User: What surface of the target does this minibinder cover? The target is EspC, an excreted virulence factor from Streptomyces.

Target sequence: MPEQFSAAQEALHKFARSADQRAEKVRSIRSSLASHSVHREAFGKLPESEEISKDYEERQEDTLETLEDIATLQEKISEGVTTTAQSYQDSDDETVRALNSVHHGGGNR

Starting binder: SDDELIARLRDEMVRLWRAGDEPGARRSAREFMRAAVREAGGLDSPEDRRLAEALIRVFEANFARLMRQ

Predicted structure:
Amino acid sequence: MPEQFSAAQEALHKFARSADQRAEKVRSIRSSLASHSVHREAFGKLPESEEISKDYEERQEDTLETLEDIATLQEKISEGVTTTAQSYQDSDDETVRALNSVHHGGGNR
Amino acid sequence: SDDELIARLRDEMVRLWRAGDEPGARRSAREFMRAAVREAGGLDSPEDRRLAEALIRVFEANFARLMRQ
């Protein structure tokens, strides 16, 4: 019956949507950090050197880039789960469980 | 407000870093990032808790690299 495949597909798609929502939340966090950044000019009036302010800006930029990479990873997880759901649809029902247990990307439980 | 808290934590993080207080700066970096996560709508759900902790540690680690120069 297609009901068991439909339930499995629905669960996989729900997981994929959750990963996409996490990607969106991570990008919102990235925006929050960017809006509270310490700009280079604030360091220029302090006893610390220009080198220190440039180093801080580099770490800030690295953090923002890392957050974008993490958001992209969540999207890749979503794509992988969607691909698994499509494989589930394309396969006969008897072989799908073995295939699913082999191709879990998030490790074993 | 969350905006005032986040700005205060950012400024404290920078102050502690310039003073050479690495344990204090790392702690403030974690609190700054935690506040930013909360402002963005949170990764506080049970499902997202590990991701939120990982993001806080990523920020702390990047900031700690600055302090080791």
């Amino acid at each position: 019956m297609p009901e068991q495949f439909s339930a499995a597909q629905e669960a996989l798609h729900k997981f994929a949507r959750s990963a996409d929502q996490r990607a969106e939340k991570v990008r919102s966090i990235r925006s929050s950090l960017a809006s509270h950044s310490v700009h280079r000019e604030a360091f220029g009036k302090l006893p610390e050197s220009e080198e220190i302010s440039k180093d801080y800006e580099e770490r800030q930029e690295d953090t923002l880039e890392t957050l974008e990479d993490i958001a992209t990873l969540q999207e890749k997880i979503s794509e992988g789960v969607t691909t698994t759901a499509q494989s589930y649809q394309d396969s006969d029902d008897e072989t799908v469980r073995a295939l699913n247990s082999v191709h879990h990307g998030g490790g074993n439980r | 407000s969350d905006d005032e808290l986040i700005a205060r934590l950012r400024d404290e993080m920078v102050r502690l870093w310039r003073a050479g207080d690495e344990p204090g700066a790392r702690r403030s970096a974690r609190e700054f990032m935690r506040a930013a996560v909360r402002e963005a709508g949170g990764l506080d759900s049970p499902e997202d808790r590990r991701l939120a902790e990982a993001l806080i540690r990523v920020f702390e680690a990047n900031f700690a690299r600055l302090m080791r120069q």

Expert: It covers a mostly helical face, where the target's Ile29, Leu33, Tyr56 and Ile70 offer hydrophobic surface alongside charged residues such as Arg22, Lys25 and Arg59. Every structure and binding effect here is computed, not measured. Each trial modifies the incumbent, the best design so far, and is compared with it.

User: What does D48R do?

Expert: It is expected to hurt. The binder's Asp48, in helix 3, forms salt bridges with the target's Arg22 and Lys25. Arginine probably turns that attraction into repulsion, and the variant cannot be placed reliably.

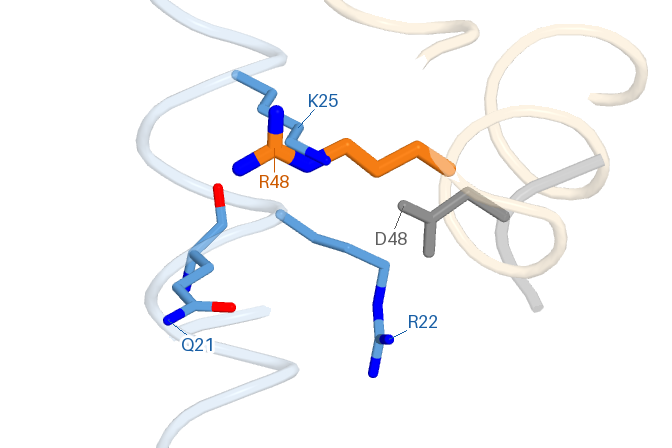
D48R is overlaid on the earlier pose near the target's Gln21, Arg22 and Lys25, with the old side chain gray, the new one orange and target residues blue. Here and below, any dashes link polar atoms that lie close in one sampled model; the discussion ignores those that don't recur across predictions.

User: How about V37Y, in helix 2?

Expert: Predicted binding is weaker. The binder's Val37 rests against the target's Ile29, and tyrosine leaves the binding mode uncertain. The ring may be too bulky for this spot.

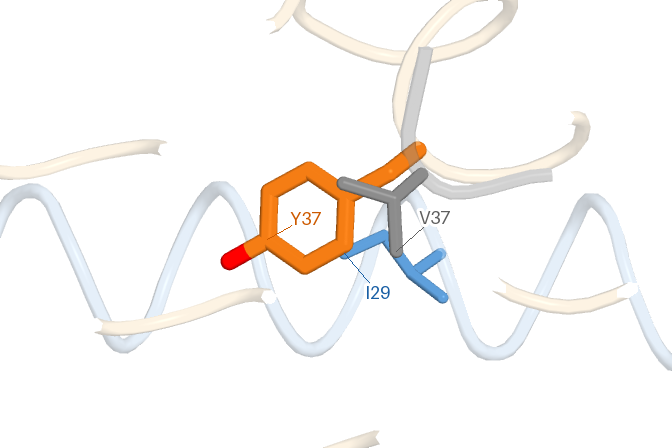
V37Y is shown beside the target's Ile29.

User: And L51Q, in helix 3?

Expert: It underperforms in silico. The binder's Leu51 lies against the target's Arg22, whose stem offers nonpolar surface. Polar glutamine presumably suits that less well, and no dependable pose emerges.

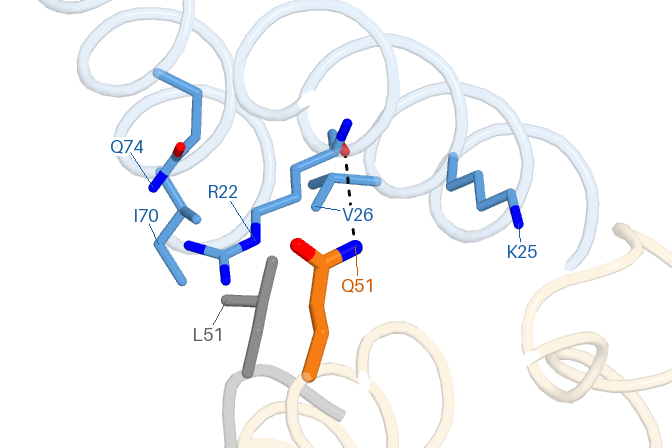
L51Q is shown with the target's Arg22, Lys25, Val26, Ile70 and Gln74.

User: What happens with A40L?

Expert: The variant is a poorer predicted binder. Ala40, in the binder's helix 2, sits against the target's Ser28 and Ile29. With leucine the placement is unclear, perhaps because the helices approach too closely for a larger side chain.

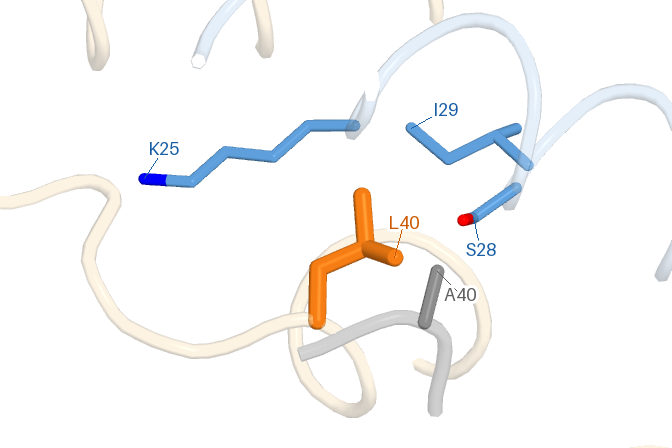
A40L appears with the target's Lys25, Ser28 and Ile29.

User: What about L43F and L51F together?

Expert: The pair outperforms in silico and becomes the incumbent. In the binder's loop, Phe43 keeps leucine's contact with the target's Lys25 but gives up Ile29. The binder's Phe51 retains the target's Arg22 and also reaches Val26, Ile70 and Gln74, while the binder's Leu55 leaves the target's Leu67. The wider reach of Phe51 is a plausible cause, but this trial cannot separate the substitutions.

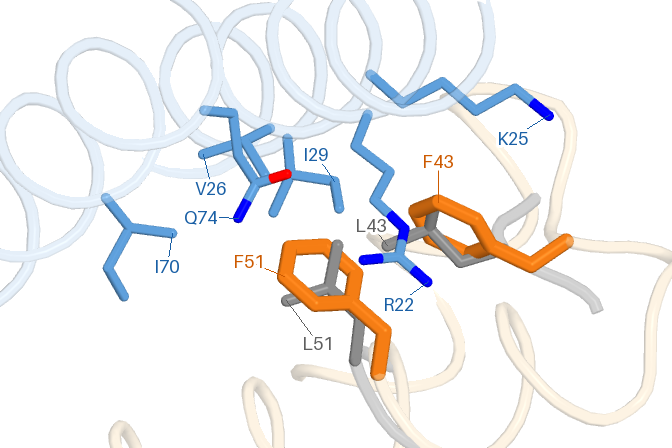
L51F and L43F are drawn with the target's Arg22, Lys25, Val26, Ile29, Ile70 and Gln74.

User: From that design, what does D48Q do?

Expert: Predicted binding is weaker. The binder loses its salt bridge to the target's Arg22, and Gln48 finds no lasting partner. A hydrogen bond from the binder's Gly42 backbone to the target's Lys25 also goes. Taken with D48R, this suggests the negative charge itself matters.

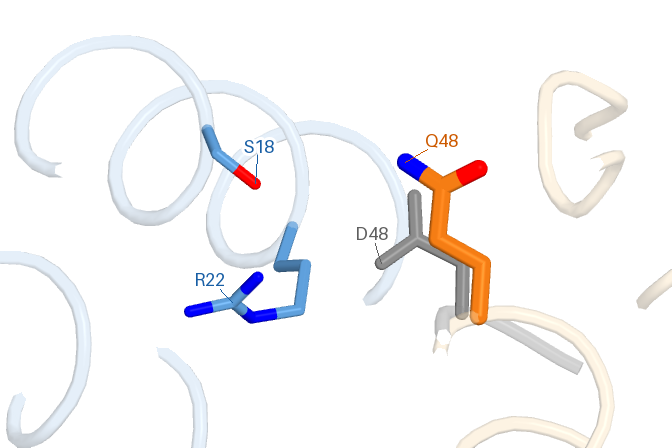
D48Q is shown near the target's Ser18 and Arg22.

User: And F51M?

Expert: It is expected to be a weaker binder. Methionine keeps the target's Arg22 but loses Val26, Ile70 and Gln74, although the binder's Leu55 regains the target's Leu67. Hydrophobicity alone seems insufficient, with the broad ring spanning this patch better.

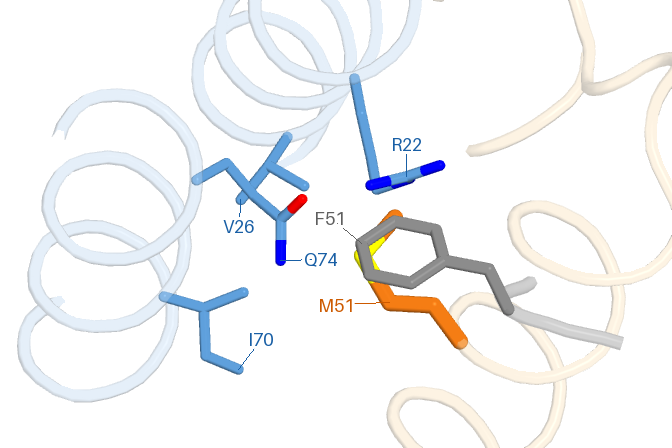
F51M appears with the target's Arg22, Val26, Ile70 and Gln74.

User: How do F51D and L55D fare together?

Expert: They are expected to hurt badly. The binder's Phe51 and Leu55 both cover the target's Val26 and Ile70, and with aspartates no credible complex forms. Burying charge against nonpolar surface is probably costly, though neither substitution can be blamed alone.

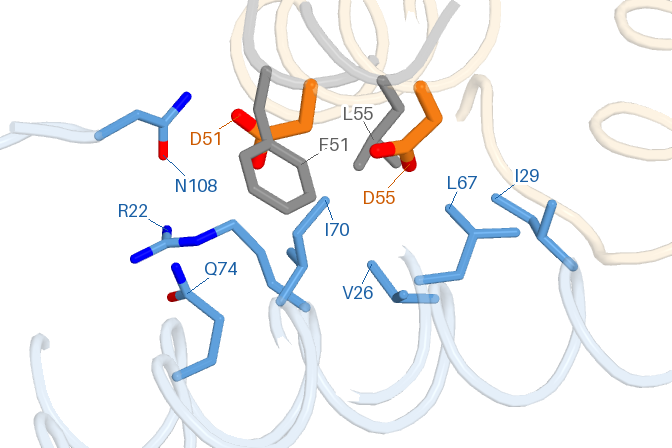
L55D and F51D are drawn with target residues including Arg22, Val26, Ile29, Leu67 and Ile70.

User: What about E39K, in helix 2?

Expert: This is a better predicted binder and the new incumbent. The binder's Glu39 hydrogen-bonds to the target's Ser32, whereas lysine only grazes it. The binder's Ala40 gains contact with the target's Lys25, but its Arg10 loses a hydrogen bond to the target's His36 backbone and its Met13 leaves the target's Tyr56. These contacts do not readily explain the gain.

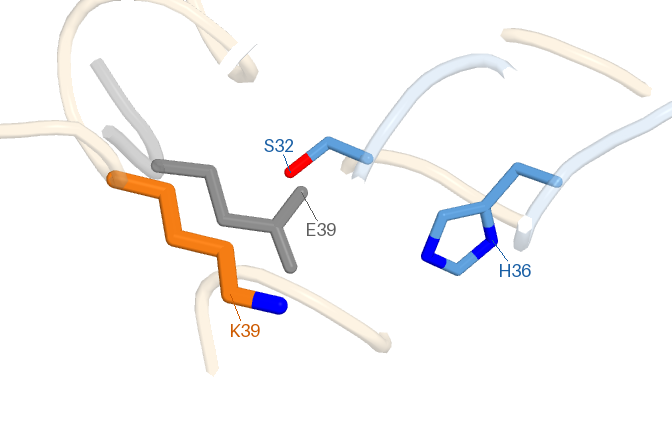
E39K is shown with the target's Ser32 and His36.

User: And L66P, near the binder's C-terminus?

Expert: Predicted binding is much stronger, so it is carried forward. The binder's Leu66, in a loop, contacts the target's Asp55, Tyr56 and Arg59, while proline just brushes Arg59. The binder's Trp17 now takes up Asp55 and Tyr56, and its Arg10 regains the bond to the His36 backbone. Meanwhile Trp17 leaves the target's Phe43, and the binder's Val14 leaves the target's Val38. The benefit may be indirect, with proline making room for helix 1 to settle differently.

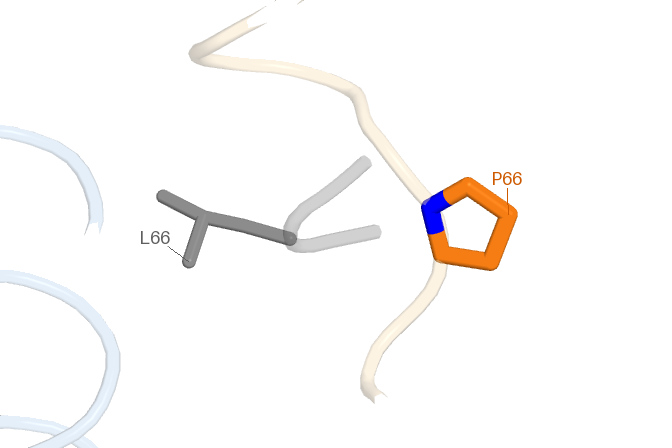
L66P is shown with the old binder overlaid on the new pose, and no target residue is near enough to draw.

User: What does K39S do?

Expert: Predicted binding is about the same, and the incumbent keeps Lys39. Lysine hardly meets the target's Ser32, and serine has no persistent contact. The binder's Asp48 adds packing against the target's Arg22, while its Asp3 loses a hydrogen bond to the target's His36. The earlier gain may therefore owe more to removing glutamate than to adding lysine.

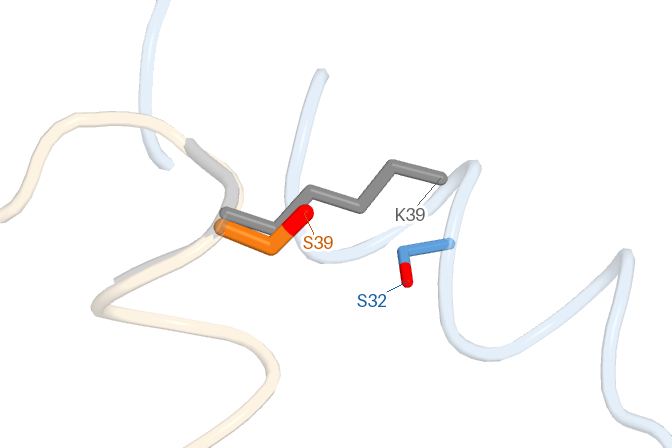
K39S appears beside the target's Ser32.

User: How about A40Y with F63L?

Expert: The pair underperforms severely in silico. In the incumbent, Ala40 touches the target's Ile29, and Phe63, in helix 3, rests on the target's Tyr56 with a backbone hydrogen bond to Arg59. The variant has no trustworthy pose. Crowding at position 40 would agree with A40L, but losing the ring at 63 could also contribute.

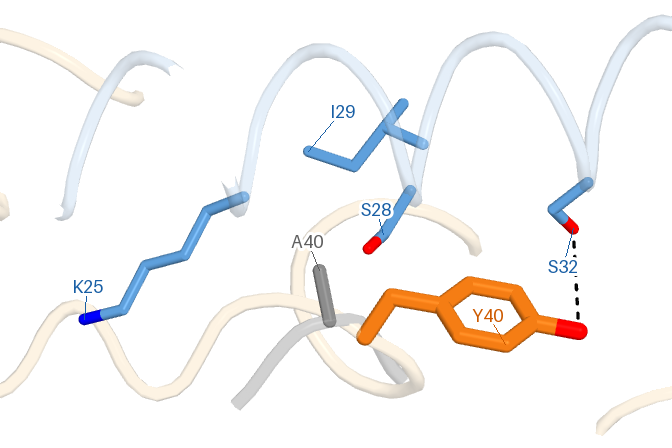
A40Y is drawn with the target's Lys25, Ser28, Ile29 and Ser32.

User: And M67K, in the binder's tail?

Expert: It is expected to be a far weaker binder. Met67 only skims the target's Asp55 and Arg59, whereas lysine lies against the target's Glu51 and forms a salt bridge with it. The binder's Asn62 gains a backbone hydrogen bond to Arg59, and its Arg18 leaves the target's Ile52. The contacts do not account for so large a drop, and a new salt bridge evidently guarantees nothing.

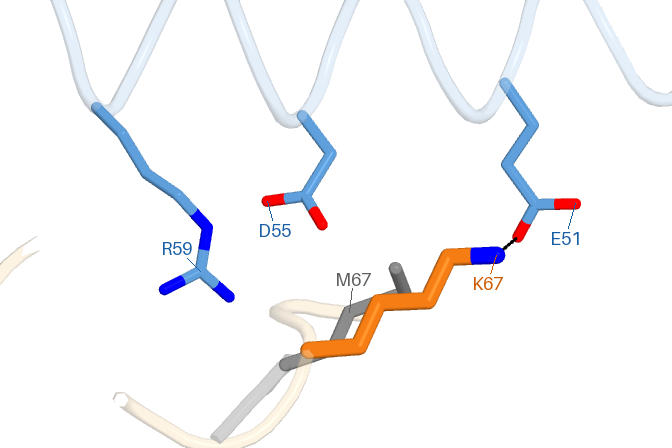
M67K is shown with the target's Glu51, Asp55 and Arg59.

User: What happens with R10Y, in helix 1?

Expert: It is expected to hurt. The binder's Arg10 lies against the target's His36 and Val38 and hydrogen-bonds to the His36 backbone. Tyrosine keeps the His36 interactions, trades Val38 for Leu33 and Tyr56, and hydrogen-bonds to Tyr56 and Gln60. Yet the binder's Asp3 and Ile6 lose their interactions with His36, and its Arg18 loses Ile52. Disturbing helix 1 may outweigh the new contacts, including some made elsewhere.

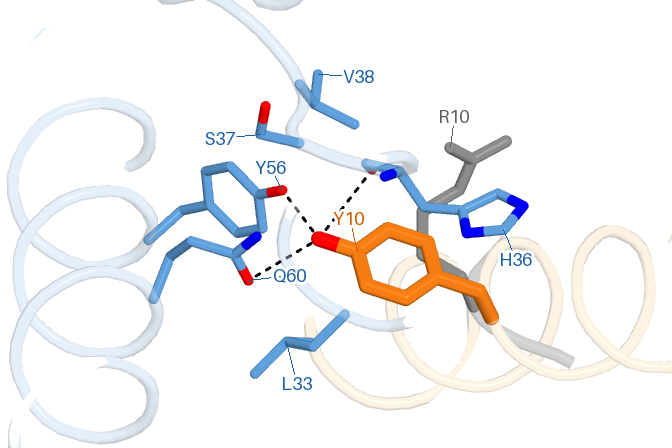
R10Y appears with the target's Leu33, His36, Ser37, Val38, Tyr56 and Gln60.

User: What about F51R?

Expert: Predicted binding is much weaker. The ring spanning the target's Arg22, Val26, Ile70 and Gln74 is gone, and the binder's position becomes uncertain. Arginine would likely put charge on a nonpolar patch while repelling Arg22.

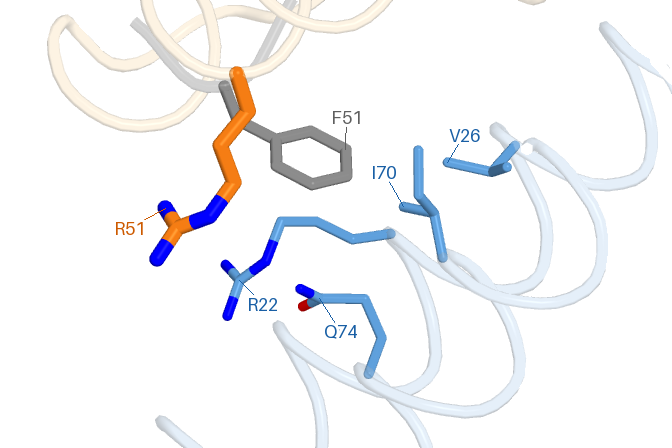
F51R is drawn with the target's Arg22, Val26, Ile70 and Gln74.

User: And W17I together with F43L?

Expert: The result is a poorer predicted binder. The binder's Trp17 covers the target's Ile52, Asp55, Tyr56 and Arg59, while isoleucine keeps only Tyr56 and adds the target's Phe43. The binder's own Phe43 touches the target's Arg22 and Lys25, where leucine makes no stable contact. Helix 1 gains contacts with the target's Val38 and Ala42 but loses its hydrogen bond to the His36 backbone. Losing either ring could be responsible.

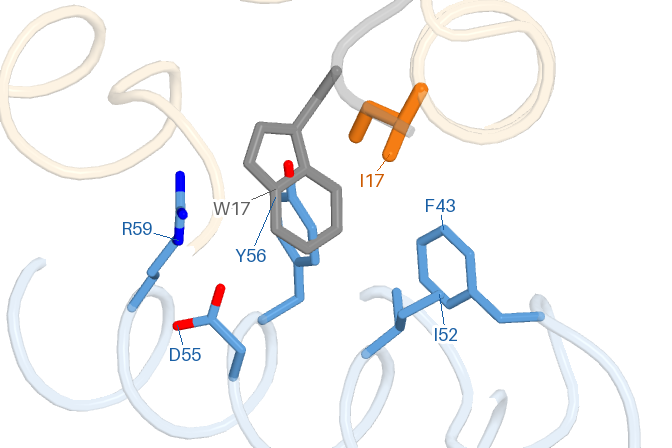
W17I is shown with the target's Phe43, Ile52, Asp55, Tyr56 and Arg59.

User: How does V37W fare?

Expert: It underperforms by a wide margin in silico. Tryptophan keeps valine's contact with the target's Ile29 and adds Lys25. Despite some gains elsewhere, the binder's Ala40 loses Ile29, its Met33 loses the target's Leu33, and its Asp3 loses the bond to the target's His36. As with tyrosine, bulk here probably disrupts the close fit of helix 2.

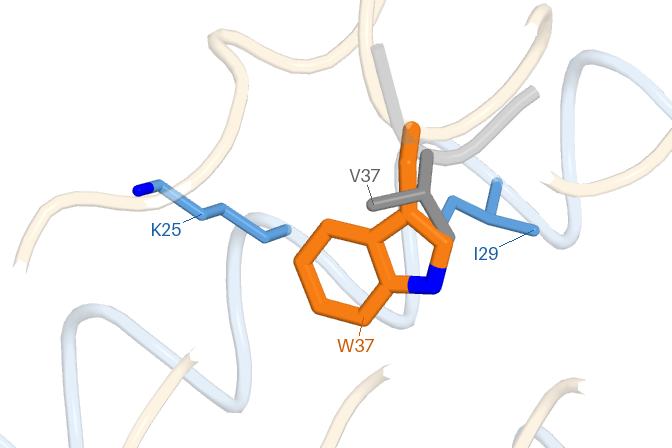
V37W appears with the target's Lys25 and Ile29.

User: Which design is best overall?

Expert: The one carrying E39K, L43F, L51F and L66P. It is expected to be a much stronger binder than the start, and its interface is predicted with confidence.

Final binder: SDDELIARLRDEMVRLWRAGDEPGARRSAREFMRAAVRKAGGFDSPEDRRFAEALIRVFEANFARPMRQ

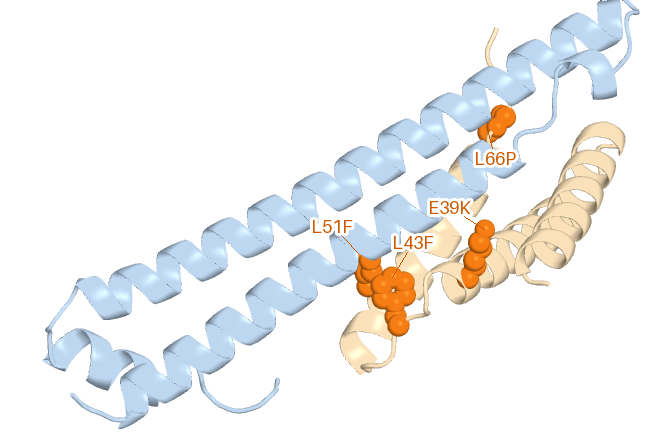
The whole final complex shows the target in pale blue, the binder in pale orange and the side chains that differ from the start as orange spheres.

User: So what does this target want from a binder?

Expert: The predictions favor an acidic residue at binder position 48, facing the target's Arg22, and phenylalanine at 51, spanning Arg22, Val26, Ile70 and Gln74 with the binder's Leu55 alongside. Against the target's Ile29, they favor compact side chains, valine at 37 and alanine at 40.

They also favor the binder's Arg10 by the target's His36, and proline at 66, which seems to let the binder's Trp17 cover the target's Ile52, Asp55, Tyr56 and Arg59. The binder's Trp17, Phe43, Leu55 and Phe63 look worth keeping, though each is changed only as part of a pair. Position 39 accepts lysine or serine.

They disfavor bulk at 37 and 40, loss of the negative charge at 48, polar or charged residues at 51, tyrosine at 10 and lysine at 67. Added contacts are worth judging against those they displace.